# Designing an antibody against an acidic helicase surface

A surface crowded with aspartate and glutamate poses a chemical problem. Carboxylates are comfortable in water, and a binder that covers them must make up for the hydration they lose. The site considered here, on a putative helicase from Micrococcaceae, spreads many such groups over helices and loops, mixed with a couple of arginines and a few nonpolar side chains.

The target, possibly a single domain of the protein, had this sequence: MMVRNALFRRVELFADERDRILGELDEVSGWDADAWADAMDDYFDAYDDIYTDAEARSPKLVQIDDNVREHPGIWKVQQTFADPEDNFDWGIRAEVDLAASDDAGYPVLKILSVGEF

The starting antibody Fv had these sequences: VH: DVQLQESGPSLVKPSQTLSLTCSVTGDSKKIRRLSWIRKFPGNRLEYMGFVTKVDETDYNPSLKSRISITRDTSKNQYYLDLNSVTTEDTATYYCANRSYKYWGQGTLVTVSA VL: DIVLTQSPATLSVTPGNSVSLSCRASQSVGNRLHWYQQKSHESPRLLIKYASELVSGIPSRFSGSGSGTDFTLSINSVETEDFGMYFCQQRTGYPYTFGGGTKLEIK

Structure prediction before any mutation:
Amino acid sequence: MMVRNALFRRVELFADERDRILGELDEVSGWDADAWADAMDDYFDAYDDIYTDAEARSPKLVQIDDNVREHPGIWKVQQTFADPEDNFDWGIRAEVDLAASDDAGYPVLKILSVGEF
Amino acid sequence: DVQLQESGPSLVKPSQTLSLTCSVTGDSKKIRRLSWIRKFPGNRLEYMGFVTKVDETDYNPSLKSRISITRDTSKNQYYLDLNSVTTEDTATYYCANRSYKYWGQGTLVTVSA
Amino acid sequence: DIVLTQSPATLSVTPGNSVSLSCRASQSVGNRLHWYQQKSHESPRLLIKYASELVSGIPSRFSGSGSGTDFTLSINSVETEDFGMYFCQQRTGYPYTFGGGTKLEIK
Repeated sequence: MMVRNALFRRVELFADERDRILGELDEVSGWDADAWADAMDDYFDAYDDIYTDAEARSPKLVQIDDNVREHPGIWKVQQTFADPEDNFDWGIRAEVDLAASDDAGYPVLKILSVGEF
Repeated sequence: DVQLQESGPSLVKPSQTLSLTCSVTGDSKKIRRLSWIRKFPGNRLEYMGFVTKVDETDYNPSLKSRISITRDTSKNQYYLDLNSVTTEDTATYYCANRSYKYWGQGTLVTVSA
Repeated sequence: DIVLTQSPATLSVTPGNSVSLSCRASQSVGNRLHWYQQKSHESPRLLIKYASELVSGIPSRFSGSGSGTDFTLSINSVETEDFGMYFCQQRTGYPYTFGGGTKLEIK
């Protein structure tokens, strides 16, 4: 629930081209406003739109790898974008720092990539 | 395929407001964020600002007290207003998309008494 | 603001020869440096994005190199249609800024 909301908030900001707000959220992990703007340039060269409706919010478009035996203290998460061609070939890959998230009371994300899979 | 076209007055008097329109024809969905850029005599290019599809704006700090960029979705048009112009605002004005791949042809605006 | 300094200001060349144009940034811009051509009475035309990526439809005689603060646009075997202004632009920090340009003219 909380991880899905945190990921989808970034989809909403991406759809509105709010690269400066996204940068404020993620610059600690190296995803500043310029990195987000670069991803937007590439995505919107490939697709005319990114959807944020109920279908775009579907749990089917979120993958959570919670195998803490392989990656202690970390969930590996992915949010797939709903594009107009139904290719589902773009998204956000991130890690959730479980200890930091417990301390903060909300998901602490480290963005690994935003782009084509 | 998308086309951008700037339009507006070619002559504006000092202290007036310069008002320009960027019209989008063709595949208008390709234009989501629209930027204004100007080229001064002597070939210096200056980013002026942009507006997004949700009316969020960014303005060059050198202009932020004088500039307004707006849009009308129903007309596929974007507008530039620059207040209190001086002869130093004489330039060719362009609109361009987010990636600077699509540009209008430019419109020369002279600020003169 | 990030200042981009282009040199030389003017470059005279005989068609068929090769040239290199320089762009130096006042601080690192990573690879977020783009090159434009502008001929008389035309709008700027994007040639190279991200320092070295040739834009689709641009002749292969154009190439770009560099990272950080020092960038080069190279034109192998200049053709008569290549004469005009060349600008670099950084997109790493707002406001985005352009270099002062290099004029490529016939010798």

All structures and outcomes below were computed from a structural model, so they are plausible predictions that no experiment has checked.

Binder residues carry H: for the heavy chain or L: for the light chain, and target residues have no prefix. Numbering runs sequentially along each chain and follows no antibody convention. Each design was made from, and compared with, the best one so far, called the current lead. The first lead was the starting Fv, which could not be placed reliably on the target.

## Design 1: H:D58E

With H:D58E, in CDR-H2, the modelled interaction got weaker. The mutation kept the negative charge and lengthened the side chain by a methylene group. Neither version had a dependable binding geometry, so contacts could not explain the difference. The starting Fv remained the lead.

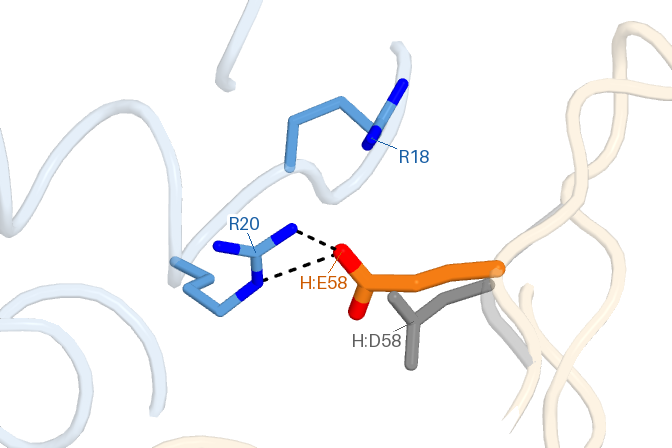
H:D58E is shown near R18 and R20, with the old binder laid onto the new pose, the old side chain gray, the new one orange and target residues blue. The close-ups each come from a single predicted structure, whose polar contacts are dashed; the text counts only contacts that most of the models share.

## Design 2: L:R91I

The CDR-L3 mutation L:R91I was expected to reduce affinity. It exchanged a long, positive side chain for a branched hydrocarbon. The binder's position was still uncertain, leaving no particular interaction to blame, and the mutation was dropped.

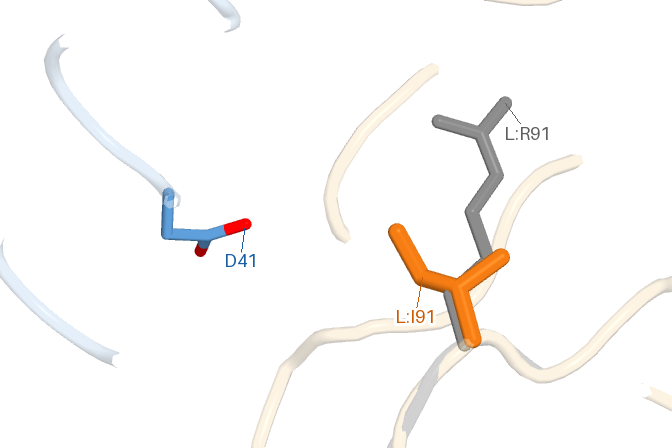
L:R91I is shown near D41, with the old binder laid onto the new pose.

## Design 3: L:Y94N

L:Y94N, also in CDR-L3, made the modelled interaction stronger. The Fv now took up a defined position on the target, although L:N94 itself made no lasting contact. The benefit was therefore probably indirect: in this version of the loop, a small amide may have been easier to accommodate than an aromatic ring. This design became the current lead.

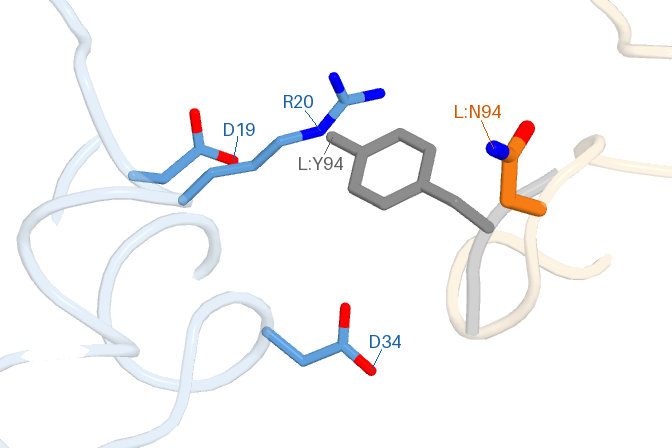
L:Y94N is shown with D19, R20 and D34.

## Design 4: H:D27Q and H:K30Y

Together, the CDR-H1 mutations H:D27Q and H:K30Y were expected to reduce affinity sharply. In the lead, H:D27 lay close to the similarly charged D48, while H:K30 formed a salt bridge with that same aspartate. The double mutant could no longer be placed reliably. Losing the bridge may have outweighed any relief from repulsion, but neither mutation was tested alone. Both were discarded.

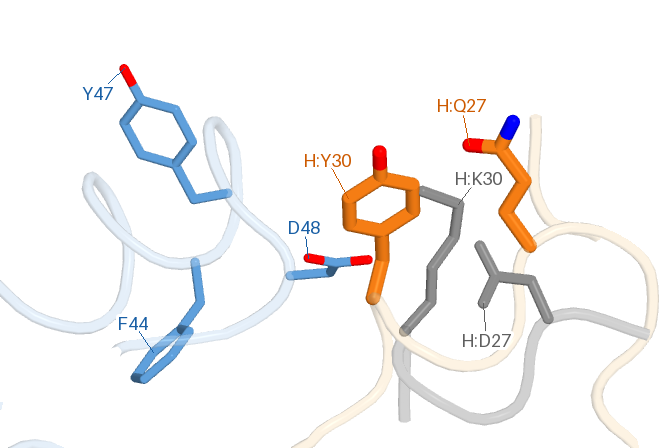
H:D27Q and H:K30Y are shown with F44, Y47 and D48.

## Design 5: H:D58E

When H:D58E was tried on the lead carrying L:N94, the modelled interaction got stronger. Aspartate and glutamate both rested against R20 and formed a salt bridge with it. Elsewhere, D34 exchanged its hydrogen bond with L:T92 for one with the backbone of L:G93.

The longer side chain may have preserved the charge pair while letting the Fv settle a little differently. Since the same mutation had been unfavorable in the starting Fv, its value apparently depended on the rest of the binder. It was carried forward.

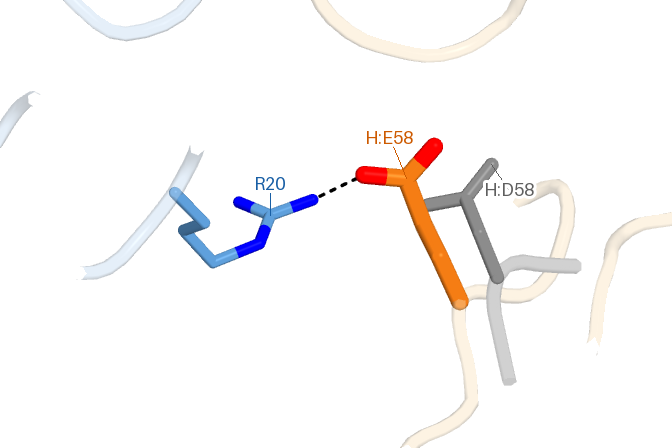
H:D58E is shown beside R20.

## Design 6: H:R32Y and H:R33Q

Combining H:R32Y and H:R33Q in CDR-H1 made the modelled interaction much weaker. H:R32 had formed a salt bridge with E17, lain against E17 and F44, and hydrogen-bonded to the backbones of A15 and D48. H:R33 had paired with D19. Without these arginines, no trustworthy binding geometry remained.

Tyrosine and glutamine can donate hydrogen bonds, but neither balances a carboxylate's charge, which probably mattered here. The cost could not be divided between the mutations, and the lead stayed as it was.

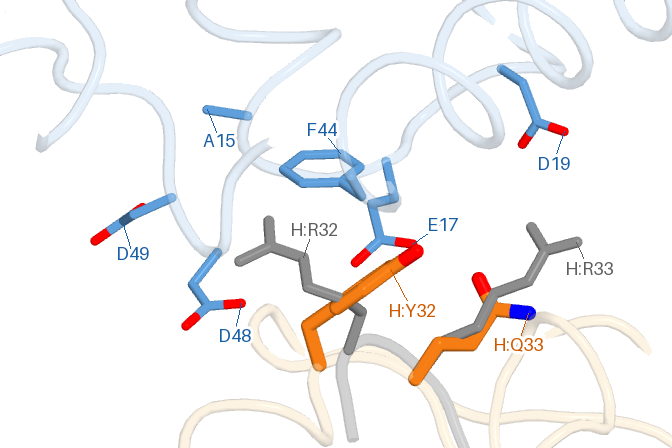
H:R32Y and H:R33Q are laid onto the earlier pose, with A15, E17, D19, F44, D48 and D49.

## Design 7: H:E56D

H:E56D, in CDR-H2, was expected to enhance affinity. Glutamate had both leaned on R18 and formed a salt bridge with it, whereas aspartate kept only the bridge. A shorter side chain has less freedom to lose on binding, which might account for the gain, though the contacts alone did not. This design became the current lead.

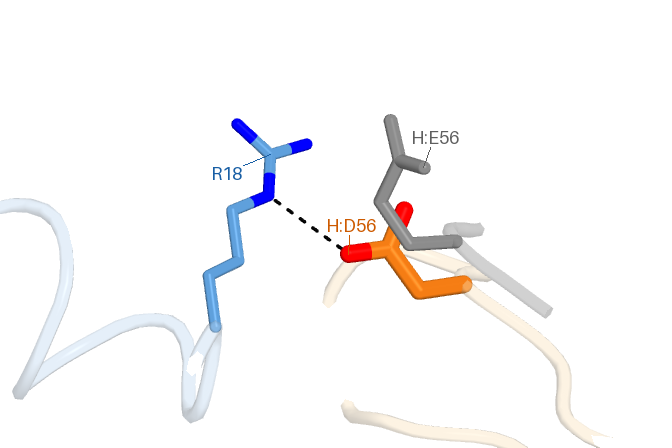
H:E56D is shown beside R18.

## Design 8: H:R98Y

The modelled interaction became far weaker with H:R98Y in CDR-H3. The arginine had linked E17 and D41 through salt bridges, hydrogen-bonded to the backbone of A37 and rested on M40. It thus joined a target loop to the helical part of the site. A neutral, rigid phenol presumably could not fill that role, and the variant had no reliable placement. The lead kept H:R98.

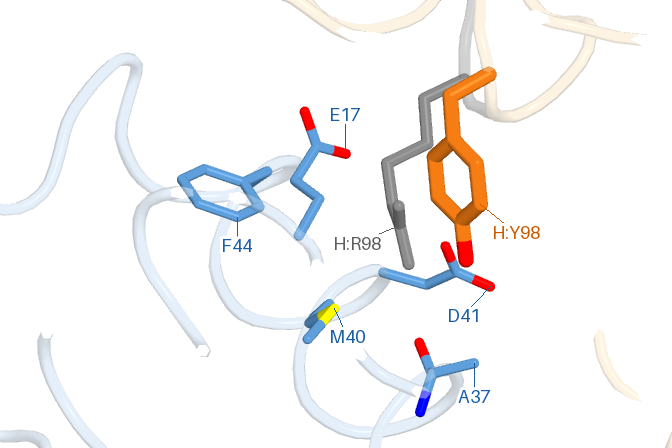
H:R98Y is laid onto the earlier pose, with E17, A37, M40, D41 and F44.

## Design 9: L:K49R

The framework mutation L:K49R strengthened the modelled interaction. Lysine had formed a salt bridge with D45, and arginine paired with D42 instead. The charge was unchanged, so the reach and flat shape of the guanidinium group probably gave a better fit. Framework residues can evidently contribute to an interface alongside the CDRs. The mutation joined the lead.

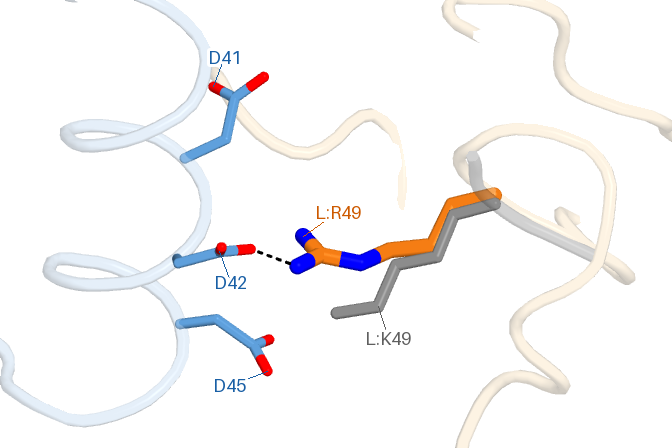
L:K49R is shown with D41, D42 and D45.

## Design 10: L:E53Q and L:N94Y

L:E53Q in CDR-L2, together with L:N94Y in CDR-L3, was expected to reduce affinity greatly. Glutamine removed a negative charge near D42 but found no regular partner, and residue L:94 made no consistent contact before or after. Across the interface, H:R33 lost its salt bridge with E17. Any benefit from easing repulsion was apparently overwhelmed, although this pair alone could not show which mutation was responsible. Neither was kept.

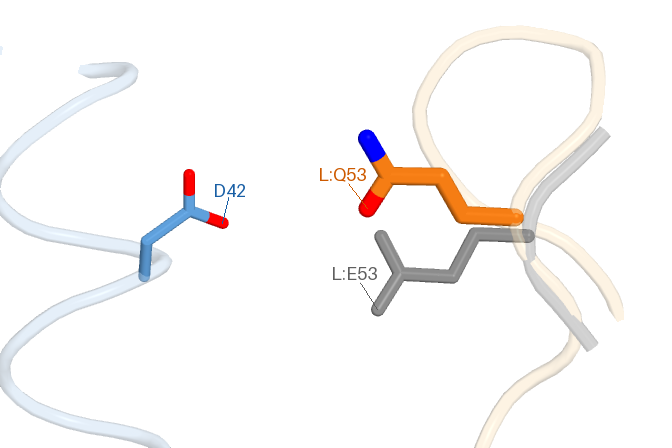
L:E53Q is shown near D42.

## Design 11: L:N94Y

On its own, L:N94Y made the modelled interaction much weaker. The tyrosine again failed to engage the target, while H:R33 lost both its salt bridge with E17 and its hydrogen bond to that residue's backbone. In this loop, the ring may have disturbed how the heavy chain met the target. This mutation could account for the preceding result, leaving the effect of L:E53Q unresolved. The lead was unchanged.

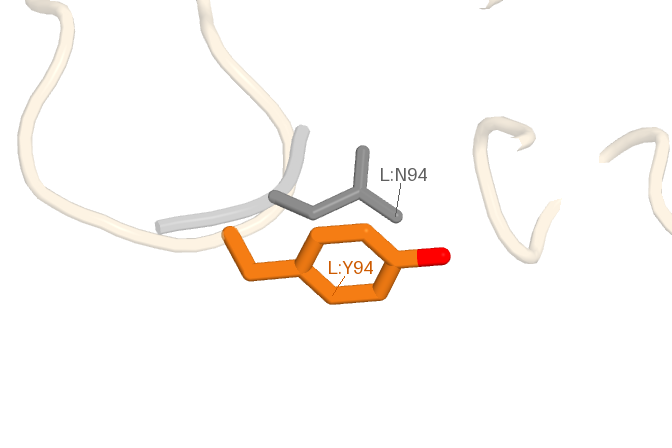
L:N94Y is shown with no target residue near enough to be drawn.

## Design 12: H:R33V

H:R33V, in CDR-H1, was expected to reduce affinity severely. In the current lead, H:R33 formed salt bridges with E17 and D19, lay against E17 and hydrogen-bonded to its backbone. Valine is short and has no polar side-chain group, and with it the Fv lost its defined position. This single mutation isolated the importance of H:R33, which was retained.

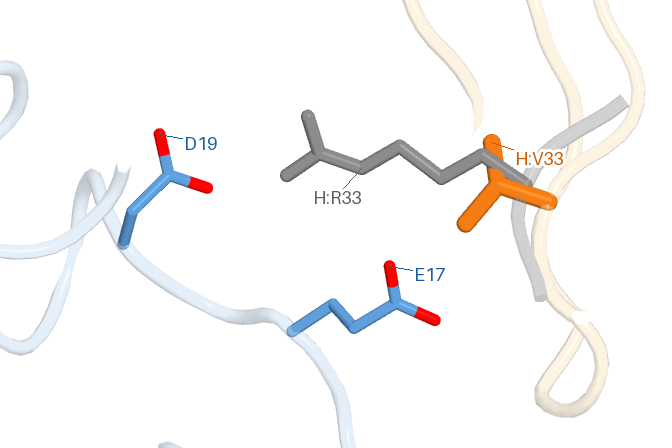
H:R33V is laid onto the earlier pose, with E17 and D19.

## Design 13: H:K53R

With H:K53R, in CDR-H2, the modelled interaction stayed about the same. Lysine had no consistent partner, and arginine only grazed E17 and D49. A hydrogen bond also appeared between L:T92 and D34, without a clear net benefit. Merely bringing a positive group near acids seemed insufficient, and the mutation was not adopted.

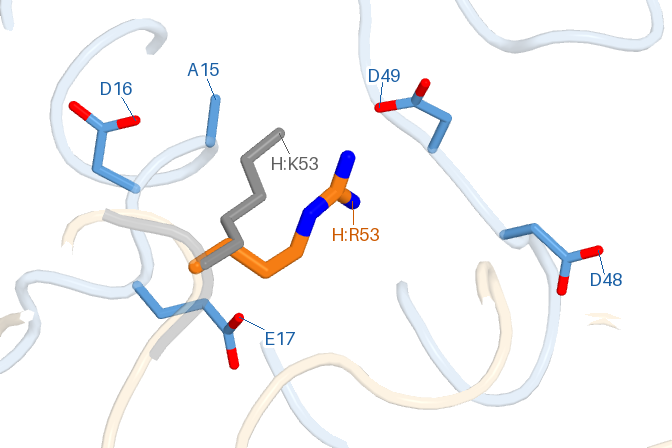
H:K53R is shown with A15, D16, E17, D48 and D49.

## Design 14: L:N31K

The CDR-L1 mutation L:N31K was expected to leave affinity essentially unchanged. Neither side chain held on to the target. The added charge probably remained in solvent, where water and ions screen its attraction to the acidic surface. The lead kept L:N31.

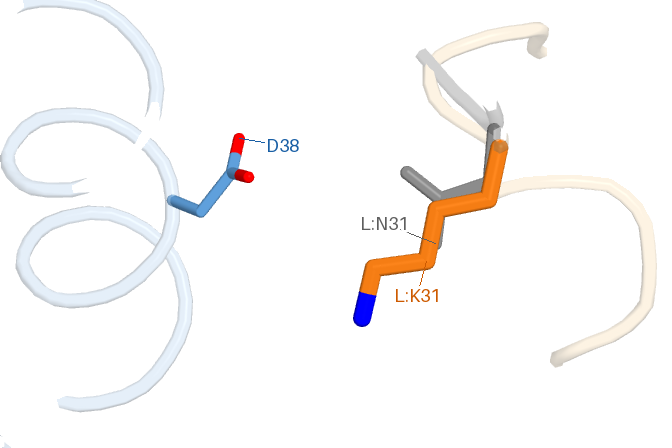
L:N31K is shown near D38.

## Design 15: L:N94Y and L:P95Q

Pairing L:N94Y with L:P95Q in CDR-L3 made the modelled interaction stronger. Where asparagine had been unengaged, L:Y94 now hydrogen-bonded to D19 and the backbone of R20, and nestled against D19, R20 and A33. Residue L:95 made no lasting target contact as either proline or glutamine.

Design 11 had put the same tyrosine into the same lead, so the difference between these variants lay in L:P95Q. Proline restricts the backbone, and replacing it plausibly let the loop turn the ring toward the target. L:P95Q was not tested without the tyrosine. The double mutant became the current lead.

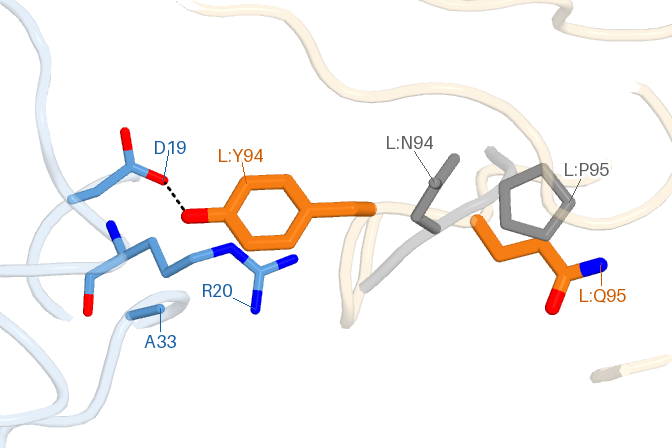
L:N94Y and L:P95Q are shown with D19, R20 and A33.

## Design 16: H:K101H

H:K101H, in CDR-H3, made little difference to the modelled interaction. The lysine's salt bridge with D45 disappeared, and histidine, which is mostly uncharged at neutral pH, supplied no replacement. That bridge may have earned little more than it cost in lost hydration and mobility. With nothing gained, the lead kept H:K101.

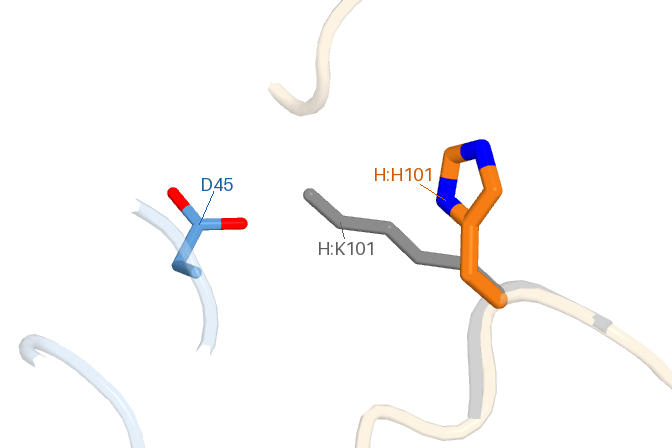
H:K101H is shown near D45.

## Design 17: L:G93P

The CDR-L3 mutation L:G93P was expected to reduce affinity greatly. Glycine had hydrogen-bonded to D34 through its backbone, whereas proline rested against target D32, and the Fv shifted. H:K30 lost its bridge with D48, H:R32 its hydrogen bond to the A15 backbone, and H:V54 its contact with D16. New salt bridges, from H:K53 to E17 and from H:R98 to D19, did not compensate.

Proline lacks a backbone NH and cannot adopt many of glycine's conformations, and either property could have displaced the binder. The mutation was discarded.

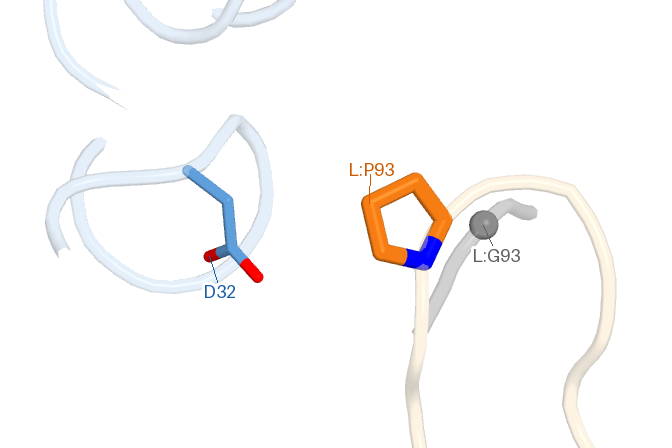
L:G93P is shown near target D32, with the old binder laid onto the new pose.

## Design 18: H:R32Y and L:R32N

With H:R32Y in CDR-H1 and L:R32N in CDR-L1, the modelled interaction got far weaker. H:Y32 still lay against E17 and F44, also touched D49, and hydrogen-bonded to D49 and the I50 backbone. However, the salt bridge with E17 and the hydrogen bond to A15 were gone. L:R32 had rested on D34 and D38 and formed a salt bridge with D38, while L:N32 offered only a hydrogen bond to D38. Elsewhere, H:R33 gained a backbone hydrogen bond with E17, and L:Y94 lost contact with A33.

Neutral contacts seemed to be poor substitutes for these charge pairs, although each mutation's share was unknown. Neither was carried forward.

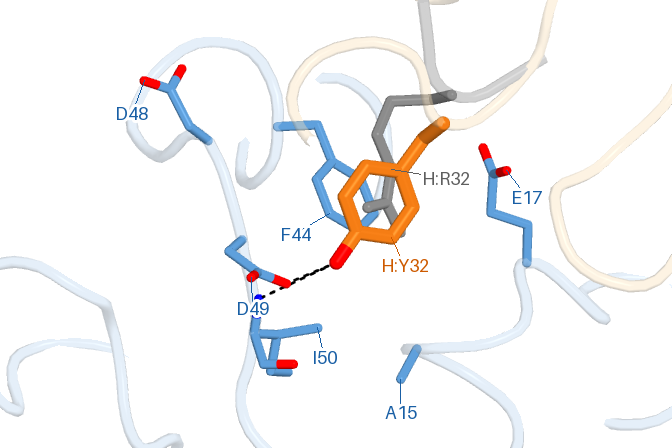
H:R32Y is shown with A15, E17, F44, D48, D49 and I50.

## The resulting Fv

Design 15 was the best overall, with a confidently modelled interface and a far stronger predicted interaction than the starting Fv. It carried H:E56D, H:D58E, L:K49R and L:P95Q, while position L:94 had returned to its original tyrosine.

Its sequences were: VH: DVQLQESGPSLVKPSQTLSLTCSVTGDSKKIRRLSWIRKFPGNRLEYMGFVTKVDDTEYNPSLKSRISITRDTSKNQYYLDLNSVTTEDTATYYCANRSYKYWGQGTLVTVSA VL: DIVLTQSPATLSVTPGNSVSLSCRASQSVGNRLHWYQQKSHESPRLLIRYASELVSGIPSRFSGSGSGTDFTLSINSVETEDFGMYFCQQRTGYQYTFGGGTKLEIK

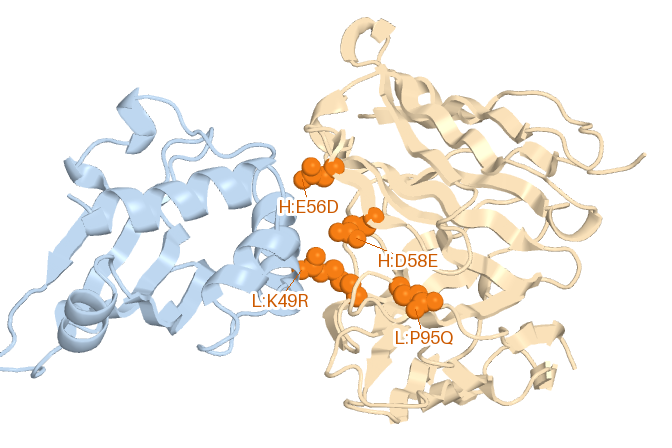
The final complex is shown with the target pale blue, the binder pale orange and the side chains that differ from the start as orange spheres.

## What this target wants from a binder

The predictions favored arginines that combined charge pairing with hydrogen bonding and close packing. H:R32, H:R33 and H:R98 converged on E17, with H:R33 also reaching D19 and H:R98 reaching D41. Single mutations supported H:R33 and H:R98 directly. The case for H:R32, for H:K30 opposite D48 and for L:R32 opposite D38 rested on double mutants. At L:49, arginine facing D42 was preferred to lysine.

The target's own arginines were best met by acids of suitable length: aspartate at H:56 for R18 and, once the Fv had a defined position, glutamate at H:58 for R20. In CDR-L3, the favored arrangement was glycine at L:93, tyrosine at L:94 and glutamine at L:95. H:V54 against D16 and L:Y50 against D38 and D41 also belonged to the interface but were never varied.

The predictions argued against neutral replacements for the central arginines, proline at L:93, and tyrosine at L:94 beside proline at L:95. They gave no clear reward for extra positive charge at L:31, where it lacked a partner, and instead favored charges positioned to meet specific groups on the target.